Student: Here are the two sequences to learn from. The target is a PqqD family protein from Knoellia, possibly one domain of it, and the starting design is an antibody Fv with a heavy chain (VH) and a light chain (VL).
Target: MKVQRRQDQVVDWLSRDGETIVLARRSIVRLSDVGAAVFALTERPVDIEDLARGLEAEFGPPGSGSALAATTDAVTELVRHGVVRRSE
Starting design: VH: EVQLVESGGGLVQPGGSLRLSCAASGFTISGDDMHWVRQAPGKGLEWVASIIPIFDRTYYADSVKGRFTISADTSKNTAYLQMNSLRAEDTAVYYCARPDPEIGFDAFHYWGQGTLVTVSS VL: DIQMTQSPSSLSASVGDRVTITCRASQSIDDYLAWYQQKPGKAPKLLIYSASSLQSGVPSRFSGSRSGTDFTLTISSLQPEDFATYYCQQYDDDDVYTFGQGTKVEIK

Predicted structure:
Amino acid sequence: MKVQRRQDQVVDWLSRDGETIVLARRSIVRLSDVGAAVFALTERPVDIEDLARGLEAEFGPPGSGSALAATTDAVTELVRHGVVRRSE
Amino acid sequence: EVQLVESGGGLVQPGGSLRLSCAASGFTISGDDMHWVRQAPGKGLEWVASIIPIFDRTYYADSVKGRFTISADTSKNTAYLQMNSLRAEDTAVYYCARPDPEIGFDAFHYWGQGTLVTVSS
Amino acid sequence: DIQMTQSPSSLSASVGDRVTITCRASQSIDDYLAWYQQKPGKAPKLLIYSASSLQSGVPSRFSGSRSGTDFTLTISSLQPEDFATYYCQQYDDDDVYTFGQGTKVEIK
């Protein structure tokens, strides 16, 4: 399973003082630090397991559960807001 | 707590101008979108204009395009609607409204009380 | 522009009745639809966003659903405080915001 930015819905974005803000359609989405990393890493399709390894390298292991499970939760939230999509 | 307070409504002749203000508290306008929605007496809701200050983007309904200008002053935490070439059909209560940024969906969670604009000869 | 056709324009019902209000979009808008309640002399109040998500603090008797381009607001057991006008609104990104014409709900 791969994750990629929704190029058809992401109109604009900016990063300032460690904060990333995405304009998806006409909606403002303020990304968490993890969400911003997912956004930065998914300009092209990326395997979710590779994404989880990248996030774990940057942020360390999650407080509970696996890095893959935490990454999947973060991706699910960004899919809900139209920032990224899943693909095969 | 988020509050939106409109002001600047009043009586104006056709062809005249007014500037509406929407003072915001409990958040900063500079990063977030703000919208104007109007309601003619006894009629439904009509979206008028939107601004997304952090991306320097503005949007207008066809009925007001070229006549109305939405802007924001971040130092005063206030959005404005400059209304020029006013017509009788612009008579309405004007609301400012915005989404909740923590929810992140583009429905209008917060509304002001509205300010009445009357355009009559 | 996307047209939102709302029906009925008005209805009368008794306390306890199940009430349904429908909005039809002139084209696909996915789930980018909100429902608002407006009482006389007041600003609109958000009830439902994303077609079916209940806004915090809104009673659970309110629900929203979608079937294709048809959207429904349901009040499962009408209460006296539900006297109001209800509006749907689309917010799809290929268009401006468009509201339905409104549905006035009167309590018998």
């Amino acid at each position: 399973m791969k994750v990629q930015r929704r190029q058809d819905q992401v109109v604009d974005w900016l990063s300032r003082d460690g904060e990333t803000i995405v304009l998806a359609r006409r909606s403002i989405v303020r990304l968490s630090d993890v969400g911003a990393a997912v956004f930065a890493l998914t300009e092209r399709p990326v395997d979710i397991e590779d994404l989880a390894r990248g996030l774990e390298a940057e942020f360390g292991p999650p407080g509970s559960g696996s890095a893959l499970a935490a990454t999947t939760d973060a991706v699910t939230e960004l899919v809900r807001h139209g920032v990224v999509r899943r693909s095969e | 707590e988020v509050q939106l307070v409109e002001s600047g409504g009043g009586l104006v002749q056709p062809g005249g101008s007014l500037r509406l203000s929407c003072a915001a508290s409990g958040f900063t306008i500079s990063g977030d979108d703000m919208h104007w929605v109007r309601q003619a007496p006894g009629k439904g809701l009509e979206w008028v204009a939107s601004i997304i200050p952090i991306f320097d983007r503005t949007y207008y309904a066809d009925s007001v395009k070229g006549r109305f200008t939405i802007s924001a002053d971040t130092s005063k935490n206030t959005a404005y609607l400059q209304m020029n070439s006013l017509r009788a059909e612009d008579t309405a209560v004007y609301y400012c409204a915005r989404p909740d940024p923590e929810i992140g969906f583009d429905a209008f969670h917060y509304w002001g009380q509205g300010t009445l604009v009357t355009v009559s000869s | 522009d996307i047209q939102m056709t709302q029906s009925p324009s008005s209805l009368s019902a008794s306390v306890g009745d199940r009430v349904t209000i429908t909005c039809r979009a002139s084209q696909s808008i996915d789930d980018y639809l909100a429902w608002y309640q407006q009482k006389p002399g007041k600003a609109p109040k958000l009830l439902i966003y994303s077609a079916s998500s209940l806004q915090s603090g809104v009673p659970s008797r309110f629900s929203g659903s979608r079937s294709g381009t048809d959207f429904t607001l349901t009040i499962s057991s009408l209460q006296p405080e539900d006297f109001a006008t209800y509006y749907c609104q689309q917010y799809d990104d290929d268009d401006v915001y468009t509201f339905g014409q409104g549905t006035k709900v009167e309590i018998k």
How does this design sit on the target?

Tutor: First, a caution: no binder discussed here has been made or tested, so the structures and the binding effects are all computed predictions. Residues are numbered sequentially along each chain. In the model, VH covers a strand-rich face of the target. In CDR-H2, VH F55 nestles among target D12, W13, L14, I21, L23 and I28, helped by VH I52 and I54, while VH R57 pairs its charge with target D12. In CDR-H1, VH D32 forms a salt bridge with target R30. CDR-H3 reaches target R80, H81 and S27. VL faces mostly target R25 and R26, using Y32 and the aspartates of CDR-L3.

Student: Take VH F105->Y / VL Y32->H / VL D92->M. F105 lies against target R80 and H81, Y32 hydrogen-bonds to and packs on target R25, and D92 forms a salt bridge with that same arginine. What happens?

Tutor: This design is predicted to bind much worse, so the parent stays the starting design. The model no longer settles on a trustworthy pose, so no new contacts can be read. Losing the negative charge of VL D92 opposite an arginine is a plausible contributor, but three substitutions arrive together and none can be singled out.

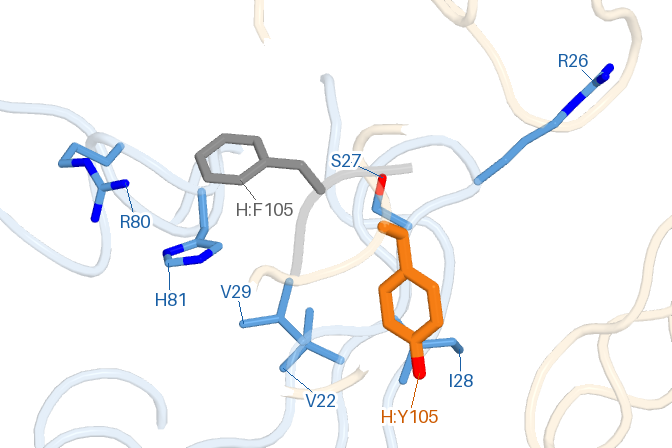
VH F105->Y, laid onto the earlier design's pose, with the old side chain in gray, the new one in orange and target residues including R80 and H81 in blue. Here and below, any dashes link polar atoms that lie close in one sampled model; the description keeps to bonds found in a majority of the models.

Student: What about VH D32->W / VL D93->E? The first replaces the partner of target R30, and the second lengthens an acid that leans on target R25.

Tutor: It is predicted to bind worse, and the parent is unchanged. Again the pose is too uncertain to interpret. Tryptophan has no charge to offer target R30, whereas glutamate keeps the charge at VL 93, so the VH change looks the likelier culprit. That is an inference, since the two are not tested apart.

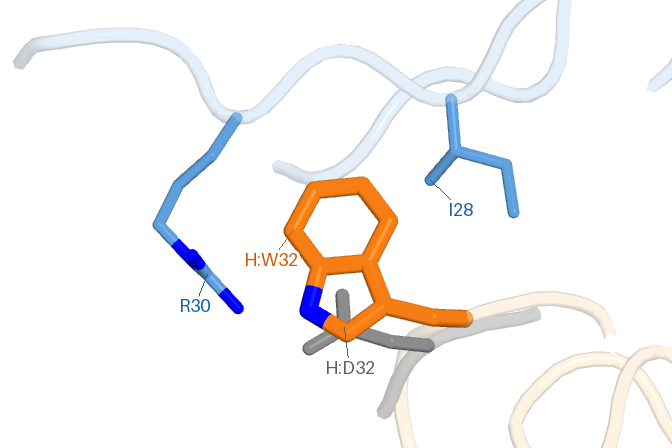
VH D32->W beside target I28 and R30.

Student: Next, in CDR-H3, VH I103->V / VH D106->E. The backbone of I103 hydrogen-bonds to target H81, and D106 rests on target S27.

Tutor: The prediction hardly moves, so the parent stays. V103 loses the hydrogen bond and only grazes target H81. E106 shifts its contact to target R26, packing there and adding a hydrogen bond between the two backbones. Both substitutions are conservative in size and charge, which may be why the losses and gains roughly cancel.

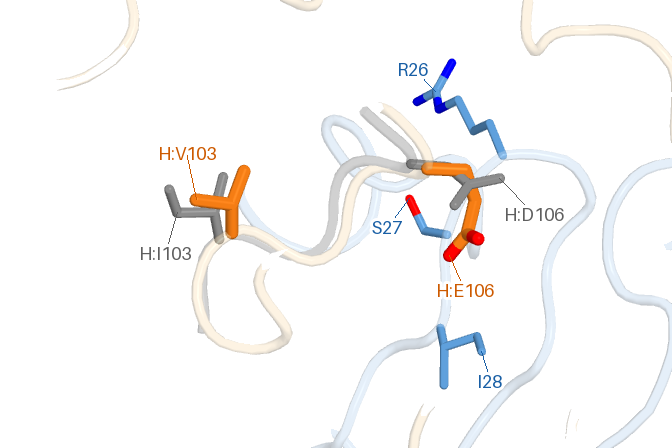
VH I103->V and D106->E near target R26, S27 and I28.

Student: Now CDR-L3: VL D93->G / VL D94->N / VL Y97->E. In the parent, D93 packs on target R25, D94 has no steady contact, and Y97 only brushes target R26.

Tutor: This design is predicted to bind better, and it becomes the parent. G93 gives up most of its contact with target R25, but the backbone of N94 now hydrogen-bonds to target R26, and E97 forms a salt bridge with that arginine. An acid facing an arginine is sound chemistry, so E97 is an attractive explanation, though the three substitutions are never separated.

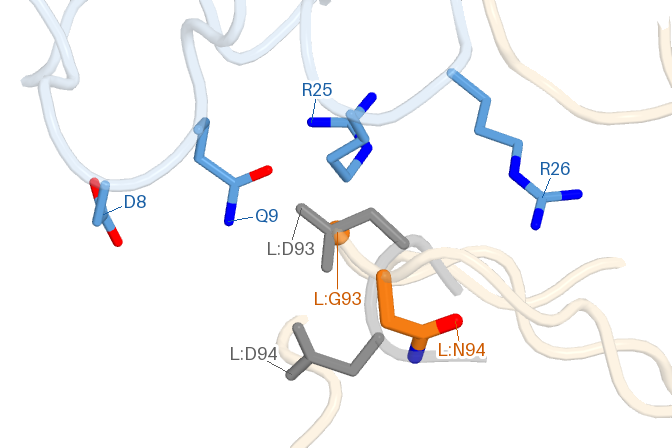
VL D93->G and D94->N near target D8, Q9, R25 and R26.

Student: With that parent, consider VH G31->L / VH P101->D. G31 just touches target I28 and R30, and P101 has no steady contact.

Tutor: It is predicted to bind about as well as the parent, which therefore stays. L31 packs on target R16, and its backbone hydrogen-bonds to target R30. D101 merely skims R30, while VH D106 picks up a hydrogen bond to target S27. So the model shows extra contacts without a predicted benefit, and the contacts don't say why.

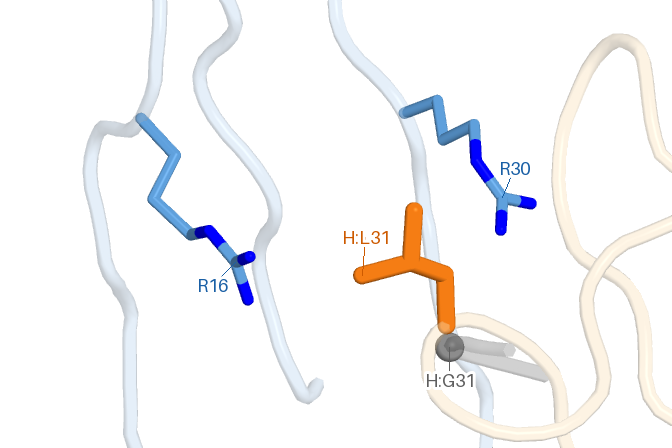
VH G31->L beside target R16 and R30.

Student: VH I103 comes up again, alone this time: I103->M. Its backbone is bonded to target H81.

Tutor: No real change is predicted, and the parent holds. M103 keeps the backbone hydrogen bond to target H81, neighbouring VH G104 adds another, and VH D106 gains one to target S27. Since residue 103 works mainly through its backbone, swapping one hydrophobic side chain for another probably matters little.

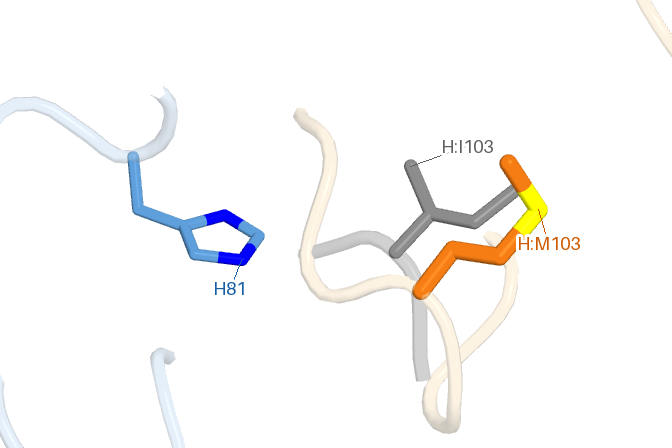
VH I103->M beside target H81.

Student: Back to CDR-L3, with VL D92->S / VL G93->D. In this parent D92 only touches target Q9 and R25, no longer holding a salt bridge, and G93 only touches R25.

Tutor: This one is predicted to bind better and becomes the parent. S92 and D93 themselves make only light contact, D93 with both target R25 and R26. The clearer changes are nearby: VH S50 gains a hydrogen bond to target R26, and VL E97 now packs on that arginine as well as pairing with it, while N94 loses its backbone hydrogen bond there. Those gains may explain the result, but credit can't be divided between the two substitutions.

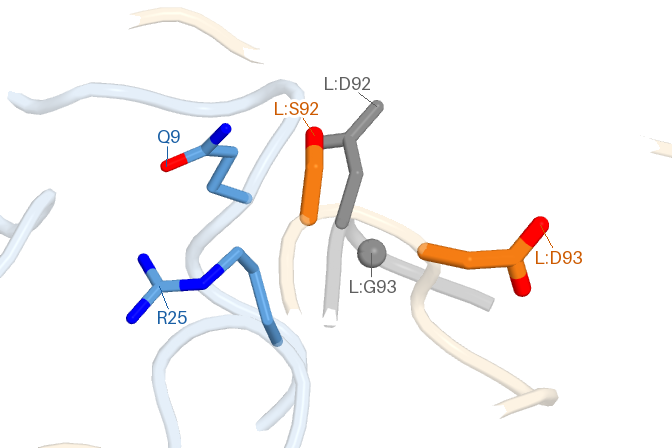
VL D92->S and G93->D near target Q9 and R25.

Student: Then VL Y32->F, in CDR-L1. Y32 packs on target R25 and hydrogen-bonds to both R25 and Q9, and the substitution removes only its hydroxyl.

Tutor: It is predicted to bind better, and F32 joins the parent. The hydrogen bonds go, but F32 packs on target H81 as well as R25, and the side chain of VL N94 now hydrogen-bonds to the backbone of target D8. Here a single substitution carries the effect. The likely reading is that the aromatic ring matters more than the hydroxyl.

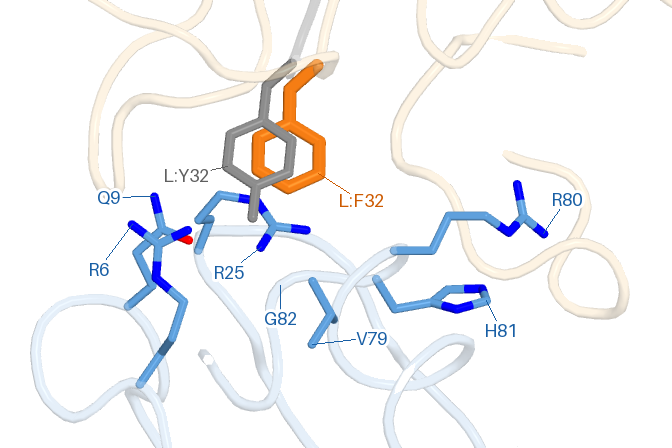
VL Y32->F near target Q9, R25, R80 and H81.

Student: What of VH G31->N / VH F55->L / VL F32->Y? It touches the lightly used G31, swaps F55 in its hydrophobic pocket, and puts the tyrosine back at VL 32.

Tutor: This design is predicted to bind much worse, and the parent stays. No dependable pose emerges. F55 lies against target D12, W13, L14, I21, V22 and L23, and leucine is smaller and not aromatic, so a poorly filled pocket is a reasonable suspicion. Still, the three changes are made together.

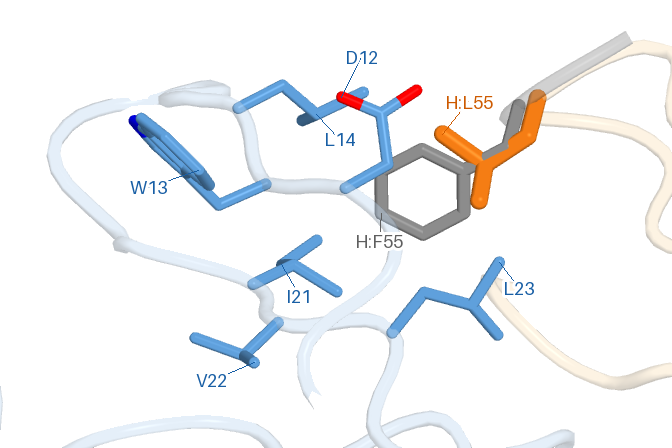
VH F55->L, laid onto the earlier design's pose, among target W13, L14, I21 and L23.

Student: And VL F32->L by itself? It keeps a hydrophobic side chain but drops the ring.

Tutor: It is predicted to bind worse, so F32 remains in the parent. L32 only grazes target R25 and loses H81, and VL N94 loses its hydrogen bond to the backbone of target D8. Being hydrophobic is apparently not enough at this position; the flat aromatic ring seems to be what suits target R25 and H81.

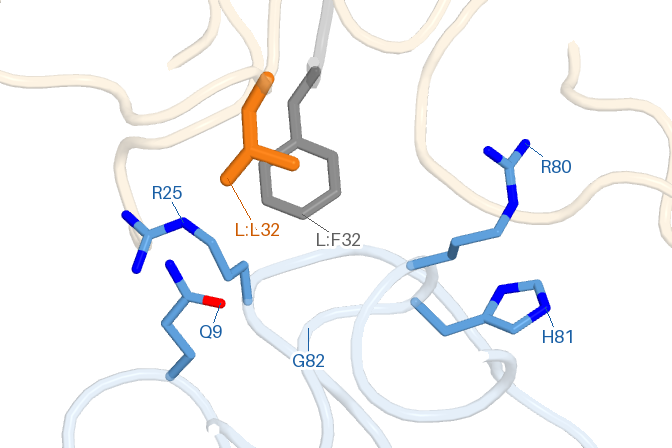
VL F32->L near target R25, R80 and H81.

Student: VH P101->V revisits a CDR-H3 position with no steady target contact. Does it do anything?

Tutor: Practically nothing, by the prediction, and the parent is kept. V101 has no steady contact either. A residue that doesn't meet the target has little direct way to alter binding, unless it reshapes its loop, and there is no sign of that here.

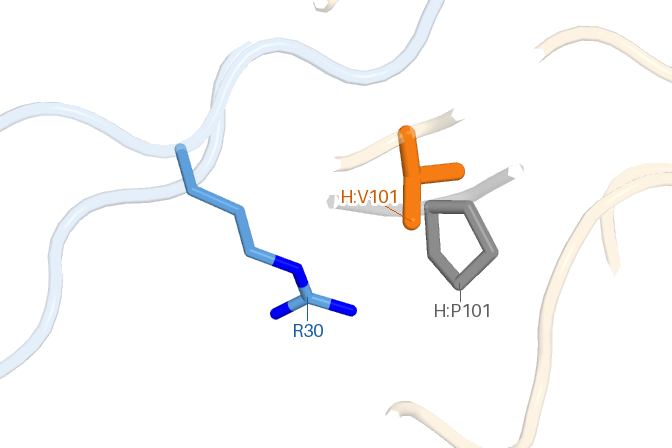
VH P101->V with target R30.

Student: Now CDR-H2 again: VH F55->L / VH R57->K. R57 forms a salt bridge with target D12 and packs on target L23.

Tutor: This is predicted to bind much worse, and the parent doesn't change. Once more the model finds no reliable pose. Lysine keeps the positive charge, so charge alone doesn't account for the drop, and the smaller L55 is again under suspicion. Neither substitution is tested alone, so that stays an inference.

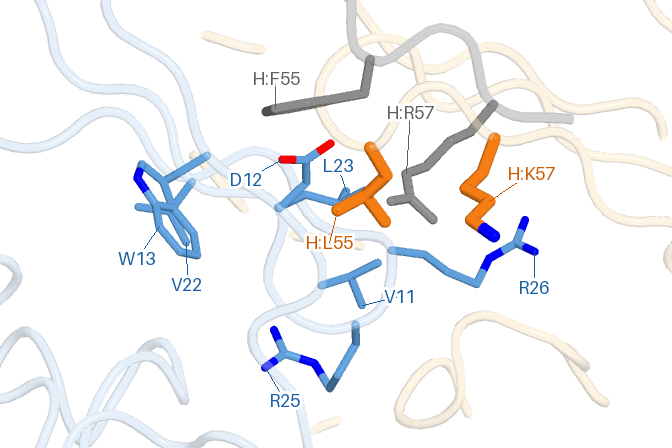
VH F55->L and R57->K, laid onto the earlier design's pose, near target D12, W13 and L23.

Student: How about VH S50->L / VL S92->Y? S50 hydrogen-bonds to target R26, and S92 just touches target Q9 and R25.

Tutor: The design is predicted to bind worse, leaving the parent as it was. L50 packs on target R26 but cannot replace the side chain's hydrogen bond. Y92 brushes several residues without settling on any. Meanwhile VL E97 loses its salt bridge with R26, and N94 trades its bond to target D8 for contacts with R25 and R26. The lost polar and charged contacts probably outweigh the new packing, whichever substitution is responsible.

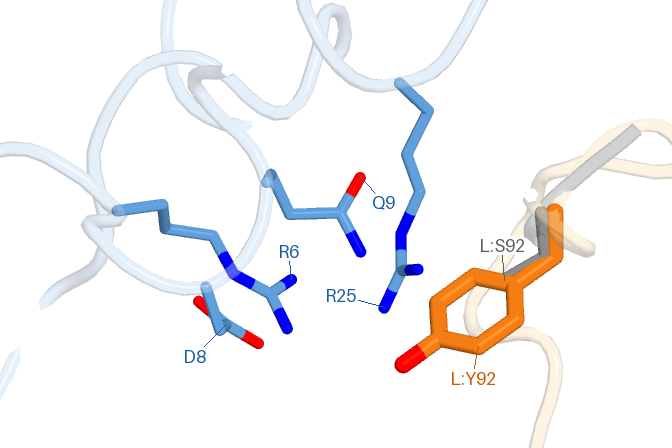
VL S92->Y near target R6, D8, Q9 and R25.

Student: VL N94->R is a single change. N94 hydrogen-bonds to the backbone of target D8 and packs on target V11.

Tutor: It is predicted to bind much worse, and N94 stays in the parent. R94 does find contacts, packing on target L23 and hydrogen-bonding to the backbones of A24 and S27. But VH W47, S50 and Y59 all lose their contacts with target R26. Adding a positive charge close to target R25 and R26 is likely unfavorable, and the new contacts don't compensate.

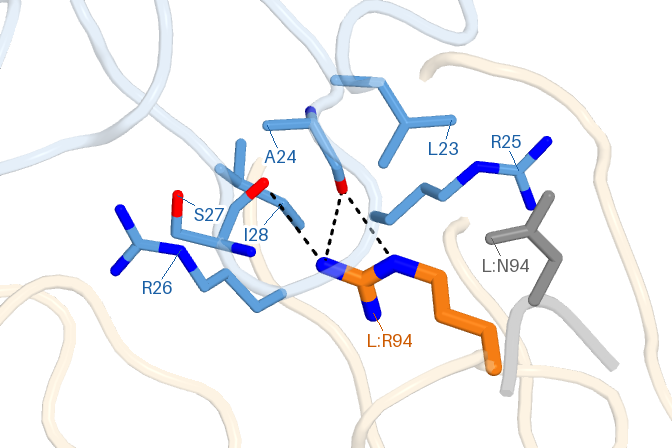
VL N94->R, with the old binder laid onto the new pose, near target L23, A24, R25 and R26.

Student: Finally for CDR-H1, VH D33->A. D33 packs on target I28, so the substitution trims a charged side chain.

Tutor: It is predicted to bind better and becomes the parent. The contacts alone don't explain this: A33 barely reaches target I28, VH W47 no longer packs on R26, and VL N94 loses its bond to target D8. One plausible reason is that a charged aspartate is poorly placed against a greasy isoleucine, and alanine removes that mismatch.

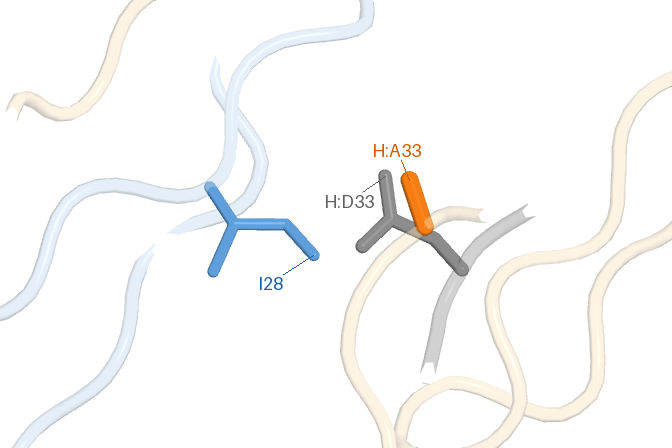
VH D33->A beside target I28.

Student: So where does the parent end up?

Tutor: That last parent is the best design overall, predicted to bind much better than the starting one, with a confidently modelled interface. It carries VH D33->A and, in VL, Y32->F, D92->S, D94->N and Y97->E; VL 93 is aspartate again.
Final design: VH: EVQLVESGGGLVQPGGSLRLSCAASGFTISGDAMHWVRQAPGKGLEWVASIIPIFDRTYYADSVKGRFTISADTSKNTAYLQMNSLRAEDTAVYYCARPDPEIGFDAFHYWGQGTLVTVSS VL: DIQMTQSPSSLSASVGDRVTITCRASQSIDDFLAWYQQKPGKAPKLLIYSASSLQSGVPSRFSGSRSGTDFTLTISSLQPEDFATYYCQQYSDNDVETFGQGTKVEIK

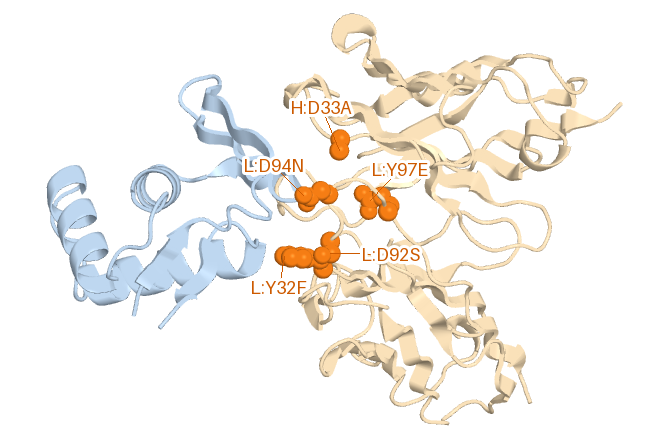
The whole final complex, with the target in pale blue, the binder in pale orange and the side chains that differ from the start as orange spheres.

Student: What, then, does this target want from a binder?

Tutor: The predictions favor matching its two characters, a hydrophobic patch and a cluster of arginines. For the patch around target W13, L14, I21 and L23, keep a large aromatic at VH 55; both designs with leucine there fall sharply, though always with other changes alongside. Keep VH R57 facing target D12, with the caveat that lysine is never tried alone. For the arginines, acids suit VH 32, opposite R30, and VL 97, opposite R26, though neither position is isolated. At VL 32 the evidence is cleaner: phenylalanine is favored over both tyrosine and leucine. At VL 94, avoid arginine; asparagine serves well. A small serine at VL 92 appears in the best design, while methionine and tyrosine there come only in weaker combinations. At VH 33, small and uncharged is favored over aspartate. VH 101 and the hydrophobic side chain at VH 103 look tolerant, so changes there promise little. Above all, avoid adding positive charge beside target R25 and R26, and don't count contacts as proof: some designs gain them with no predicted benefit.